An arginine near the end of a helix, just before the chain turns into a loop, marks this site on a winged helix-turn-helix transcriptional regulator. The binder is an antibody Fv, numbered sequentially along each chain rather than by an antibody convention. Nothing here is tested at the bench: the structures and all changes in binding are computed.

Target: MADLDRSRNLWPQIADDLRRRLRSGEWAPGERFPGTVALAAEYGTAQATTQKAVVALRAEGWLRLEVGQGNYVTDTPPDGA

Starting Fv: VH: EVQLQESGAELMKPGASVKISCKATGYTSKDYIMEWIKQRPGHSLEWIGEIYFPTGQTYYNEKVKGKVTFTADASSNTAYMQLSSLTSEDSAVYYCARVNMLQLYWGQGTTLTVSS VL: DIELTQSPATLSVTPGDSVSLSCRASQSIGKKLHWYQQKSHESPRLLIKYASKLESGIPSRFSGSGSGTDFTLSINSVETEDFGVYFCQQSFSLQYTFGGGTKLDIK

Predicted structure:
Amino acid sequence: MADLDRSRNLWPQIADDLRRRLRSGEWAPGERFPGTVALAAEYGTAQATTQKAVVALRAEGWLRLEVGQGNYVTDTPPDGA
Amino acid sequence: EVQLQESGAELMKPGASVKISCKATGYTSKDYIMEWIKQRPGHSLEWIGEIYFPTGQTYYNEKVKGKVTFTADASSNTAYMQLSSLTSEDSAVYYCARVNMLQLYWGQGTTLTVSS
Amino acid sequence: DIELTQSPATLSVTPGDSVSLSCRASQSIGKKLHWYQQKSHESPRLLIKYASKLESGIPSRFSGSGSGTDFTLSINSVETEDFGVYFCQQSFSLQYTFGGGTKLDIK
């Protein structure tokens, strides 16, 4: 678990920690990514905060949304090219 | 292709400190993790910990807490590992490895010998 | 920590033989198991990631299988360049651990 600076905006820090975890291979390409409720519990923050982080990761090409099923790690993640 | 160049072999006395460097060349992104791995002669590989370049966040194997410090210099693409209060147990080859989705680029290792 | 137990400790073979190396985890780790080769005086080389995915540039005679607690690295028709030590490594937990290794020797 990353040490968050709670005196600063949390969602960019959570996004940074999730990028690190993604780069470490914690989730394989195609694997189901945790939902925002689970992430909020993990980081001790509001769901809206983790949703901002997840939206950013999706925009960056880390995740793809399967409607009704959640987010999945993309088959060709960023900087893996 | 990414290449990692580690600093040269070190011969140290007990109680001293040493700083091993690992410079990355030929890479396309600063968004990566540097892993540090120890291998004593005749032993398996032992994960020491990692540093995440974009944030400087560090994670250490619990067995080496207080012994090891990781730092990074993004401008030179160099990661550092400092070992303190050296003992003969610290004699080993130390590898750095850059990780992106388990895409691994290993340094050639730095041999550290601690003798009285 | 998650303990990885590799067997056998040493395996002596003739080039052309096919072999299987075992790695067992002390708890279920899904497919978060990776295989490395280390030749004498060299850094380790990743062979297989996520139990069965062959790393780019690794010969197709290498393959991996398993999930949960039992994993196997197979080498079909061993070549002389394959001799060395093979390690498994788990990434299920941040406290990453390696197995003790299997040494593949020429007979």

That arginine is the target's R23, and at the outset it is held by heavy-chain D31, N100 and M101. One helical turn earlier, the target's R20 forms a salt bridge with heavy-chain E50. The light chain covers the loop that follows, from G25 to E31. Each step is compared with the baseline, the best design up to that point.

The first step is light-chain S91G, in CDR-L3, where the serine only grazes the target's G25. Predicted affinity rises sharply, and this becomes the baseline. The glycine just reaches E26, and light-chain Y50 gains packing against the target's W27, although a few heavy-chain contacts lapse. Removing the side chain may let the light chain settle better against the target loop.

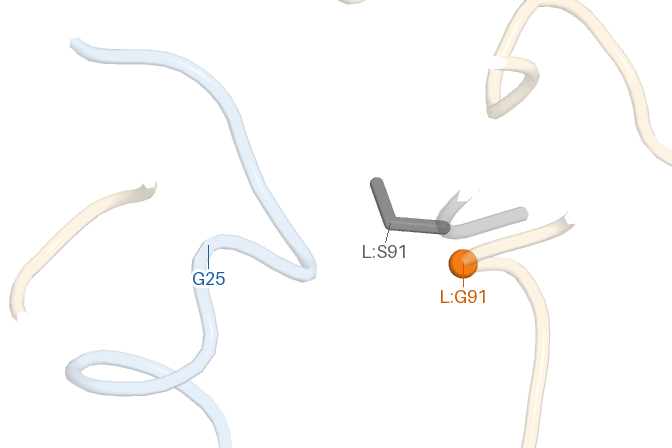
Light-chain S91G near the target's G25, with the old side chain in gray, the new one in orange and target residues in blue. The close-ups each come from a single predicted structure, whose polar contacts are dashed; the description keeps to bonds found in a majority of the models.

Next comes heavy-chain Y52Q + light-chain Y50N. The heavy-chain tyrosine lies against the target's R19 and R20, while the light-chain one hydrogen-bonds to the G25 backbone and rests on G25, W27 and A28. The modelled interface deteriorates badly, and the Fv can no longer be placed reliably. Small amides probably cannot replace the broad faces of these rings, though either loss could be responsible.

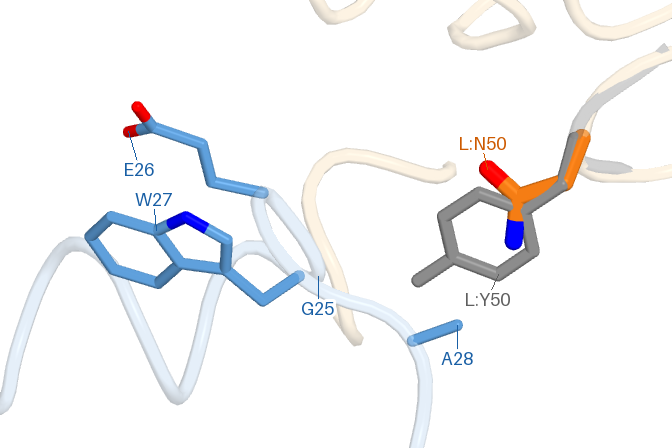
Light-chain Y50N, overlaid on the baseline pose, with target residues G25 to A28.

The following step combines heavy-chain S29L + Y52N + T55V with light-chain L94Q. Y52 packs against the target's R19 and R20 and T55 against D16, whereas S29 and L94 merely brush G80 and R20, respectively. Predicted binding is greatly reduced, with no dependable pose. Losing the Y52 ring is again a suspect, but the other replacements cannot be cleared.

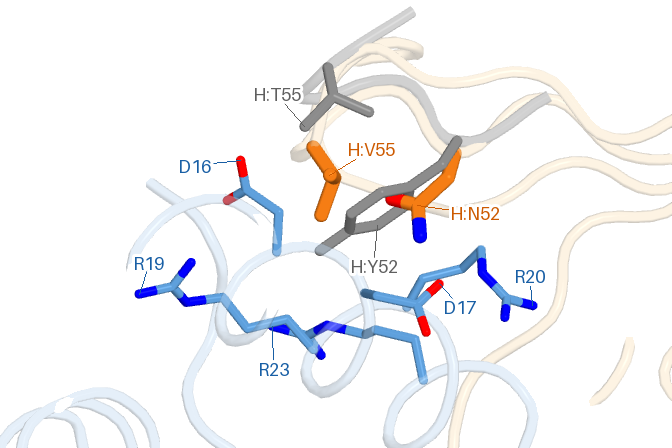
Heavy-chain Y52N + T55V on the baseline pose, with the target's D16, D17, R19, R20 and R23.

In heavy-chain L102Y + light-chain F92Q, both original residues are marginal: the leucine skims the target's R23 to G25, and the phenylalanine skims E26. Predicted affinity falls steeply. Y102 reaches the target's P29 and light-chain K32 packs on E26, but Q92 finds no lasting partner and light-chain Y50 loses W27. The pair may disturb how the light chain sits on the loop.

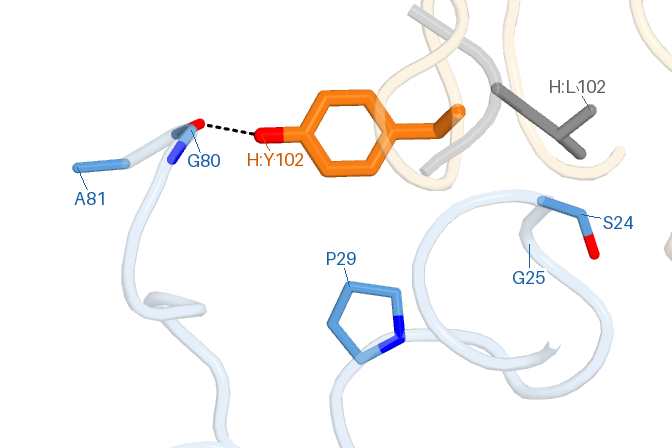
Heavy-chain L102Y among the target's S24, G25, P29, G80 and A81.

Heavy-chain I33V trims a methyl group from a CDR-H1 residue that lies across the target's R20, R23 and S24. Predicted binding is essentially unchanged, so the baseline keeps isoleucine. Valine retains R23 and S24 but lets go of R20, while heavy-chain S29 gains packing on G80. A slightly smaller branched side chain seems adequate here.

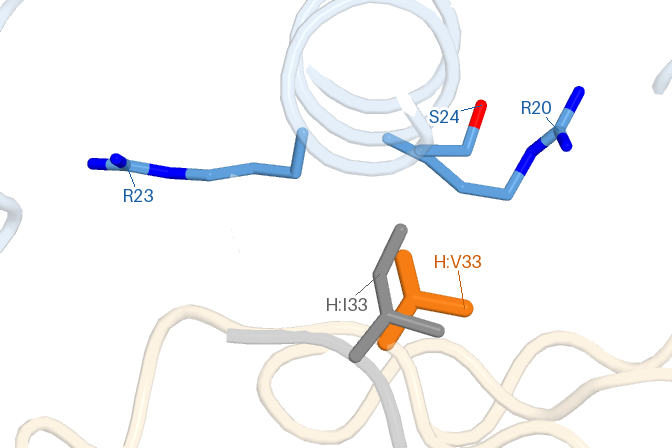
Heavy-chain I33V facing the target's R20, R23 and S24.

Heavy-chain V99L + light-chain K32Y alters a valine resting on the target's S24 and a lysine that both hydrogen-bonds to the E26 backbone and pairs with E31. The combination is predicted to diminish binding severely, leaving the pose uncertain. Tyrosine cannot supply the charge for that salt bridge, and leucine may crowd S24.

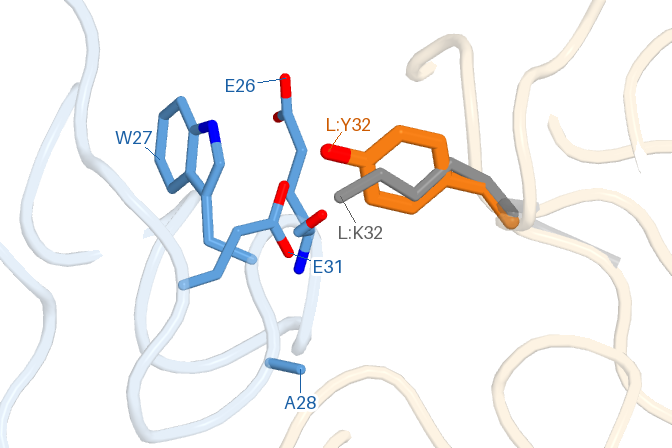
Light-chain K32Y superposed on the baseline pose, beside the target's E26, W27, A28 and E31.

Heavy-chain D31N + Y52W addresses the arginines of the target helix. D31 holds R23 through a salt bridge, a backbone hydrogen bond and packing, and Y52 covers R19 and R20. Predicted affinity falls a long way, and no convincing complex emerges. Asparagine keeps the shape of aspartate but drops its charge, while tryptophan may be too bulky; their effects cannot be separated.

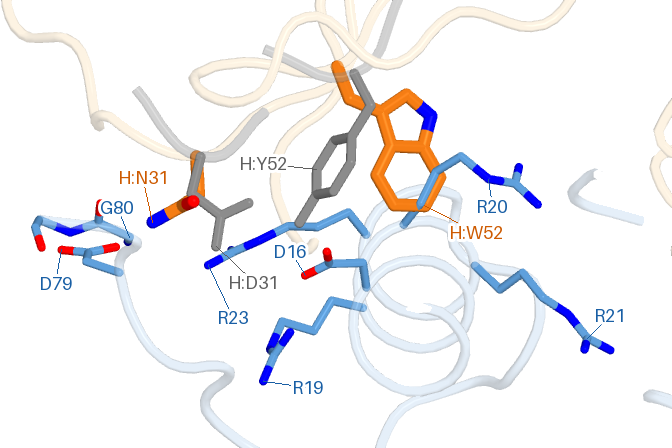
Heavy-chain D31N + Y52W on the baseline pose, with target residues including R19, R20, R23 and D79.

Heavy-chain E50P replaces the glutamate paired with the target's R20, at the start of CDR-H2. The modelled interface deteriorates drastically, to the point that the pose is unreliable. This lone replacement implicates the position, but proline both removes the charge and constrains the backbone, so the salt bridge may be only part of the reason.

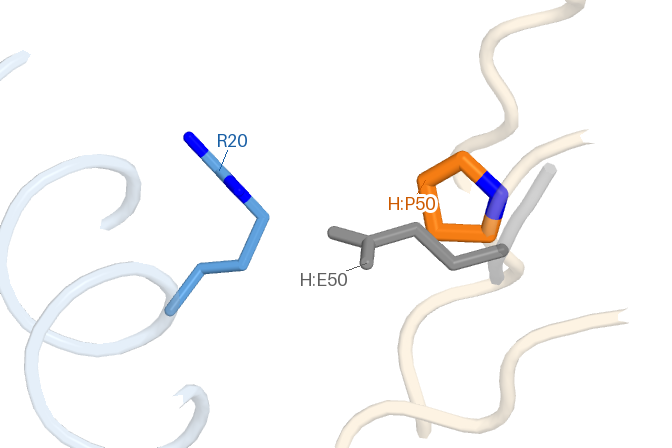
Heavy-chain E50P, overlaid on the baseline pose, opposite the target's R20.

With heavy-chain D31F + light-chain Y96M, the aspartate paired with the target's R23 changes alongside a tyrosine at the edge of S24. Predicted binding is strongly reduced, and the Fv has no trustworthy placement. As with asparagine, position 31 loses its charge, which fits a need for an acid there, although neither version is tested alone.

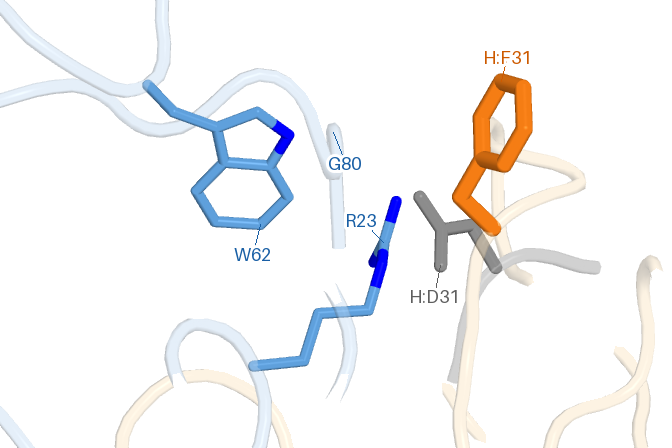
Heavy-chain D31F with the target's R23, W62 and G80.

Light-chain Y96F removes only the hydroxyl from the tyrosine that grazes the target's S24. Predicted affinity falls markedly. The phenylalanine makes no persistent target contact, and light-chain Y50 loses its packing on G25 and W27. So faint an original contact hardly explains the drop; a polar tip here may help position the light chain.

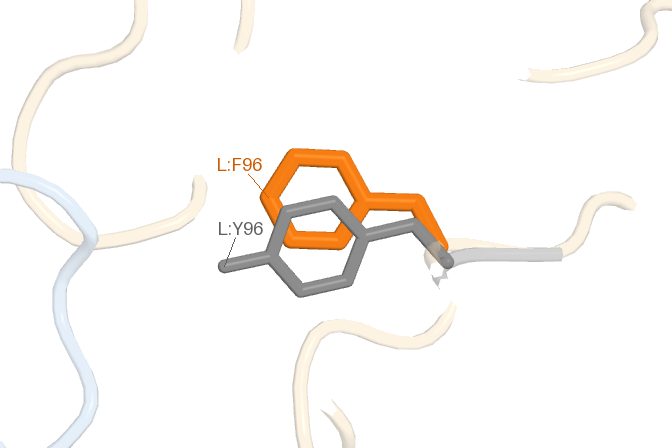
Light-chain Y96F, with the previous binder laid onto the new pose and no target residue near enough to draw.

Heavy-chain S29T + V99T introduces threonine where serine brushes the target's G80 and where valine packs against S24. The modelled interface improves, and both replacements enter the baseline. T29 packs on the target's A81, T99 lightly touches R23, and heavy-chain M101 regains its packing on R23. Threonine keeps valine's branched shape while adding polarity, which may suit this polar helix end, but either replacement could account for the gain.

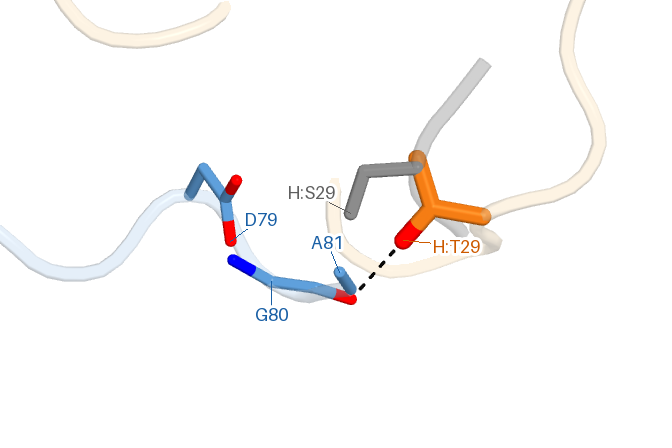
Heavy-chain S29T beside the target's D79, G80 and A81.

Heavy-chain I33P + light-chain K32L changes the isoleucine spanning the target's R20, R23 and S24, together with the lysine bound to E26 and E31. This is predicted to diminish binding greatly, and the pose becomes indeterminate. Proline may distort CDR-H1, and leucine, like tyrosine earlier, leaves E31 without its positive partner.

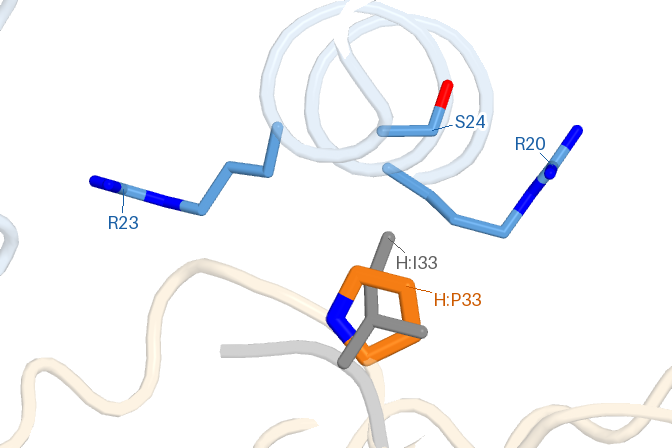
Heavy-chain I33P on the baseline pose, with the target's R20, R23 and S24.

In heavy-chain T29D + Y32L, the threonine rests on the target's A81 and the tyrosine has no stable contact with the target. Predicted binding is heavily reduced, without a credible pose. An aspartate might be repelled by the target's nearby D79, or the tyrosine might support CDR-H1 from within; the contacts do not settle it.

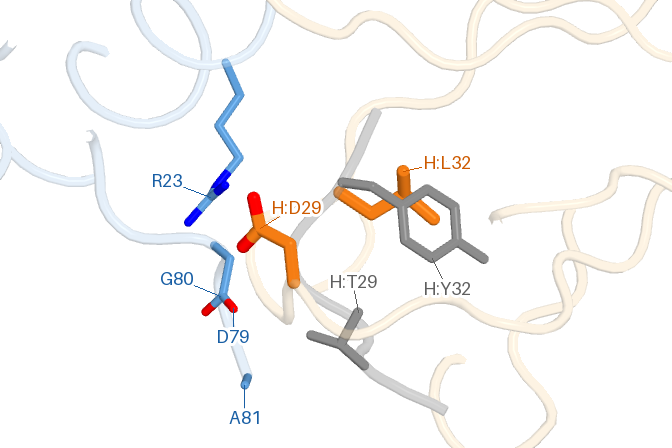
Heavy-chain T29D + Y32L, overlaid on the baseline pose, with the target's R23, D79, G80 and A81.

Heavy-chain I33V + Q57R revisits the isoleucine over the target's R20, R23 and S24, and adds a replacement at a CDR-H2 glutamine that now has no regular partner. Predicted affinity rises, and the pair is carried forward. R57 forms a salt bridge with the target's D16, packs against D16 and D17, and hydrogen-bonds to the D3 backbone. Heavy-chain Y52 and T55 also gain contacts with D16, while Y59 gives up hydrogen bonds to D17 and R20. V33 sits on R20 and R23. Since valine alone was neutral on an earlier baseline, the arginine is the likelier cause, bringing a long, positive side chain to an acidic patch.

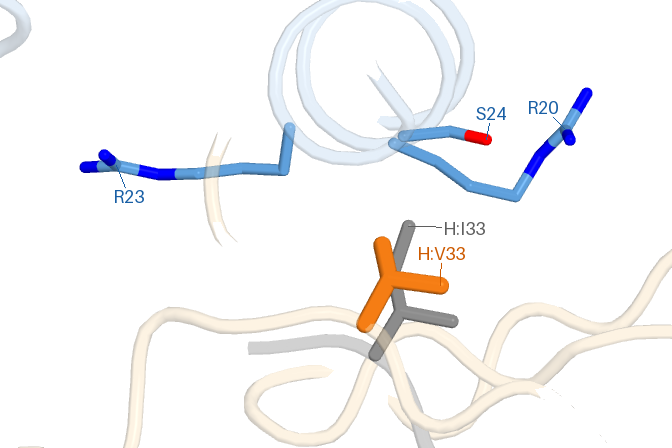
Heavy-chain I33V against the target's R20, R23 and S24.

Heavy-chain N100D + light-chain Y96K changes an asparagine that hydrogen-bonds to and packs on the target's R23, and a tyrosine that by now hydrogen-bonds to S24. The modelled interface deteriorates, and the baseline stands. D100 does form a salt bridge with R23, but K96 hardly reaches S24, and heavy-chain Y52 slips off D16. The new charge pair apparently does not cover those losses.

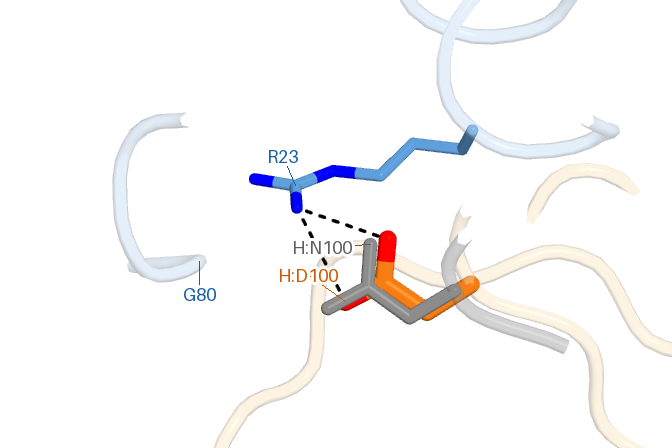
Heavy-chain N100D near the target's R23 and G80.

The next step is heavy-chain T29S + N100D with light-chain L94S + Y96K. In the baseline, T29 skims the target's D79, L94 packs on R21, and N100 and Y96 hydrogen-bond to R23 and S24, respectively. Together they are predicted to boost binding, and all four are kept. D100 again pairs with R23, K96 stays marginal, and S94 makes a new hydrogen bond to the target's E26. Only T29S + L94S distinguishes this from the preceding variant. S29 has no steady contact, so S94 is the more plausible contributor, its hydroxyl suiting a charged surface better than leucine does.

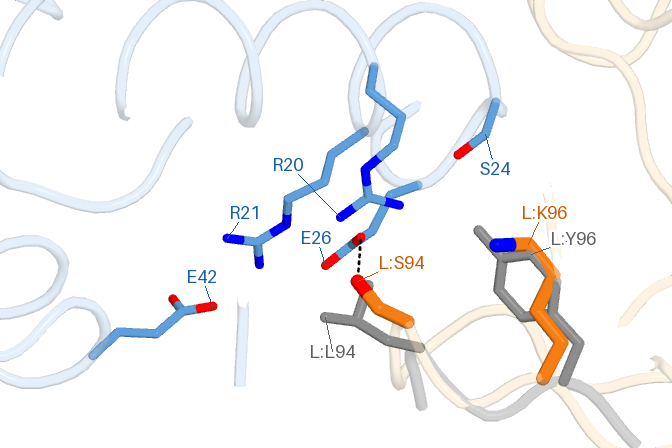
Light-chain L94S + Y96K with the target's R20, R21, S24, E26 and E42.

Heavy-chain D100N + light-chain S94L restores the original residues in place of the aspartate paired with the target's R23 and the serine bonded to E26. Predicted affinity falls, so the baseline retains D100 and S94. N100 hydrogen-bonds to R23 without the charge, L94 only brushes R20, and several heavy-chain contacts along the helix loosen. This supports the value of the pair without dividing the credit.

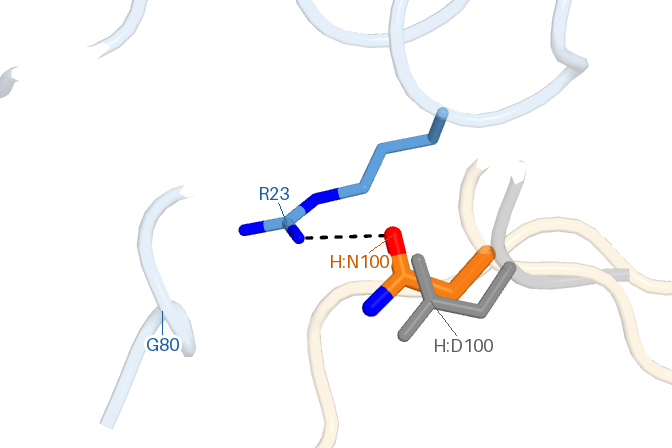
Heavy-chain D100N near the target's R23 and G80.

The best design overall therefore carries heavy-chain I33V + Q57R + V99T + N100D and light-chain S91G + L94S + Y96K, with heavy-chain position 29 back at serine. Its predicted binding is greatly improved over the start, and its interface is modelled with confidence.

Final Fv: VH: EVQLQESGAELMKPGASVKISCKATGYTSKDYVMEWIKQRPGHSLEWIGEIYFPTGRTYYNEKVKGKVTFTADASSNTAYMQLSSLTSEDSAVYYCARTDMLQLYWGQGTTLTVSS VL: DIELTQSPATLSVTPGDSVSLSCRASQSIGKKLHWYQQKSHESPRLLIKYASKLESGIPSRFSGSGSGTDFTLSINSVETEDFGVYFCQQGFSSQKTFGGGTKLDIK

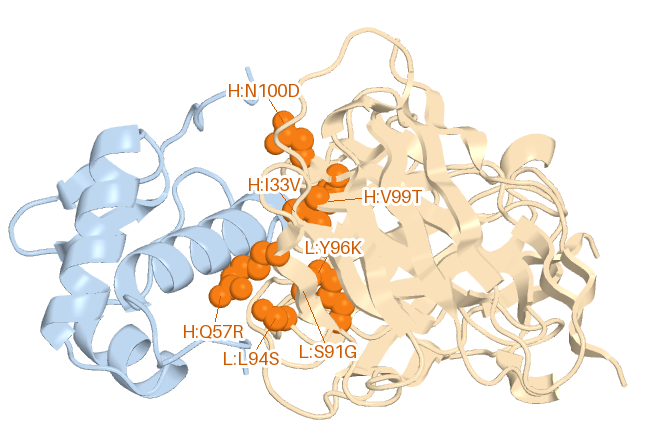
The whole final complex, with the target in pale blue, the binder in pale orange and side chains that differ from the start as orange spheres.

The predictions favor a binder that matches the alternating charges of this site. On the heavy chain, that means acids at 31 and 100 for the target's R23, glutamate at 50 for R20, and arginine at 57 beside D16 and D17. Packing comes from valine or isoleucine at 33, tyrosines at 52 and 59, and M101, which bonds to the R23 backbone and rests against P29, W62 and P77. On the light chain, they favor lysine at 32 for the target's E31, tyrosine at 50 against W27 and A28, glycine at 91, and serine at 94 for E26. D100 and light-chain K96 are supported only in combination with the two serine replacements.

The clearest things to avoid, each predicted to be costly on its own, are proline at heavy-chain 50 and phenylalanine at light-chain 96. Variants that neutralize heavy-chain D31 or light-chain K32, or replace heavy-chain Y52, also fare poorly in the models, though always alongside other replacements.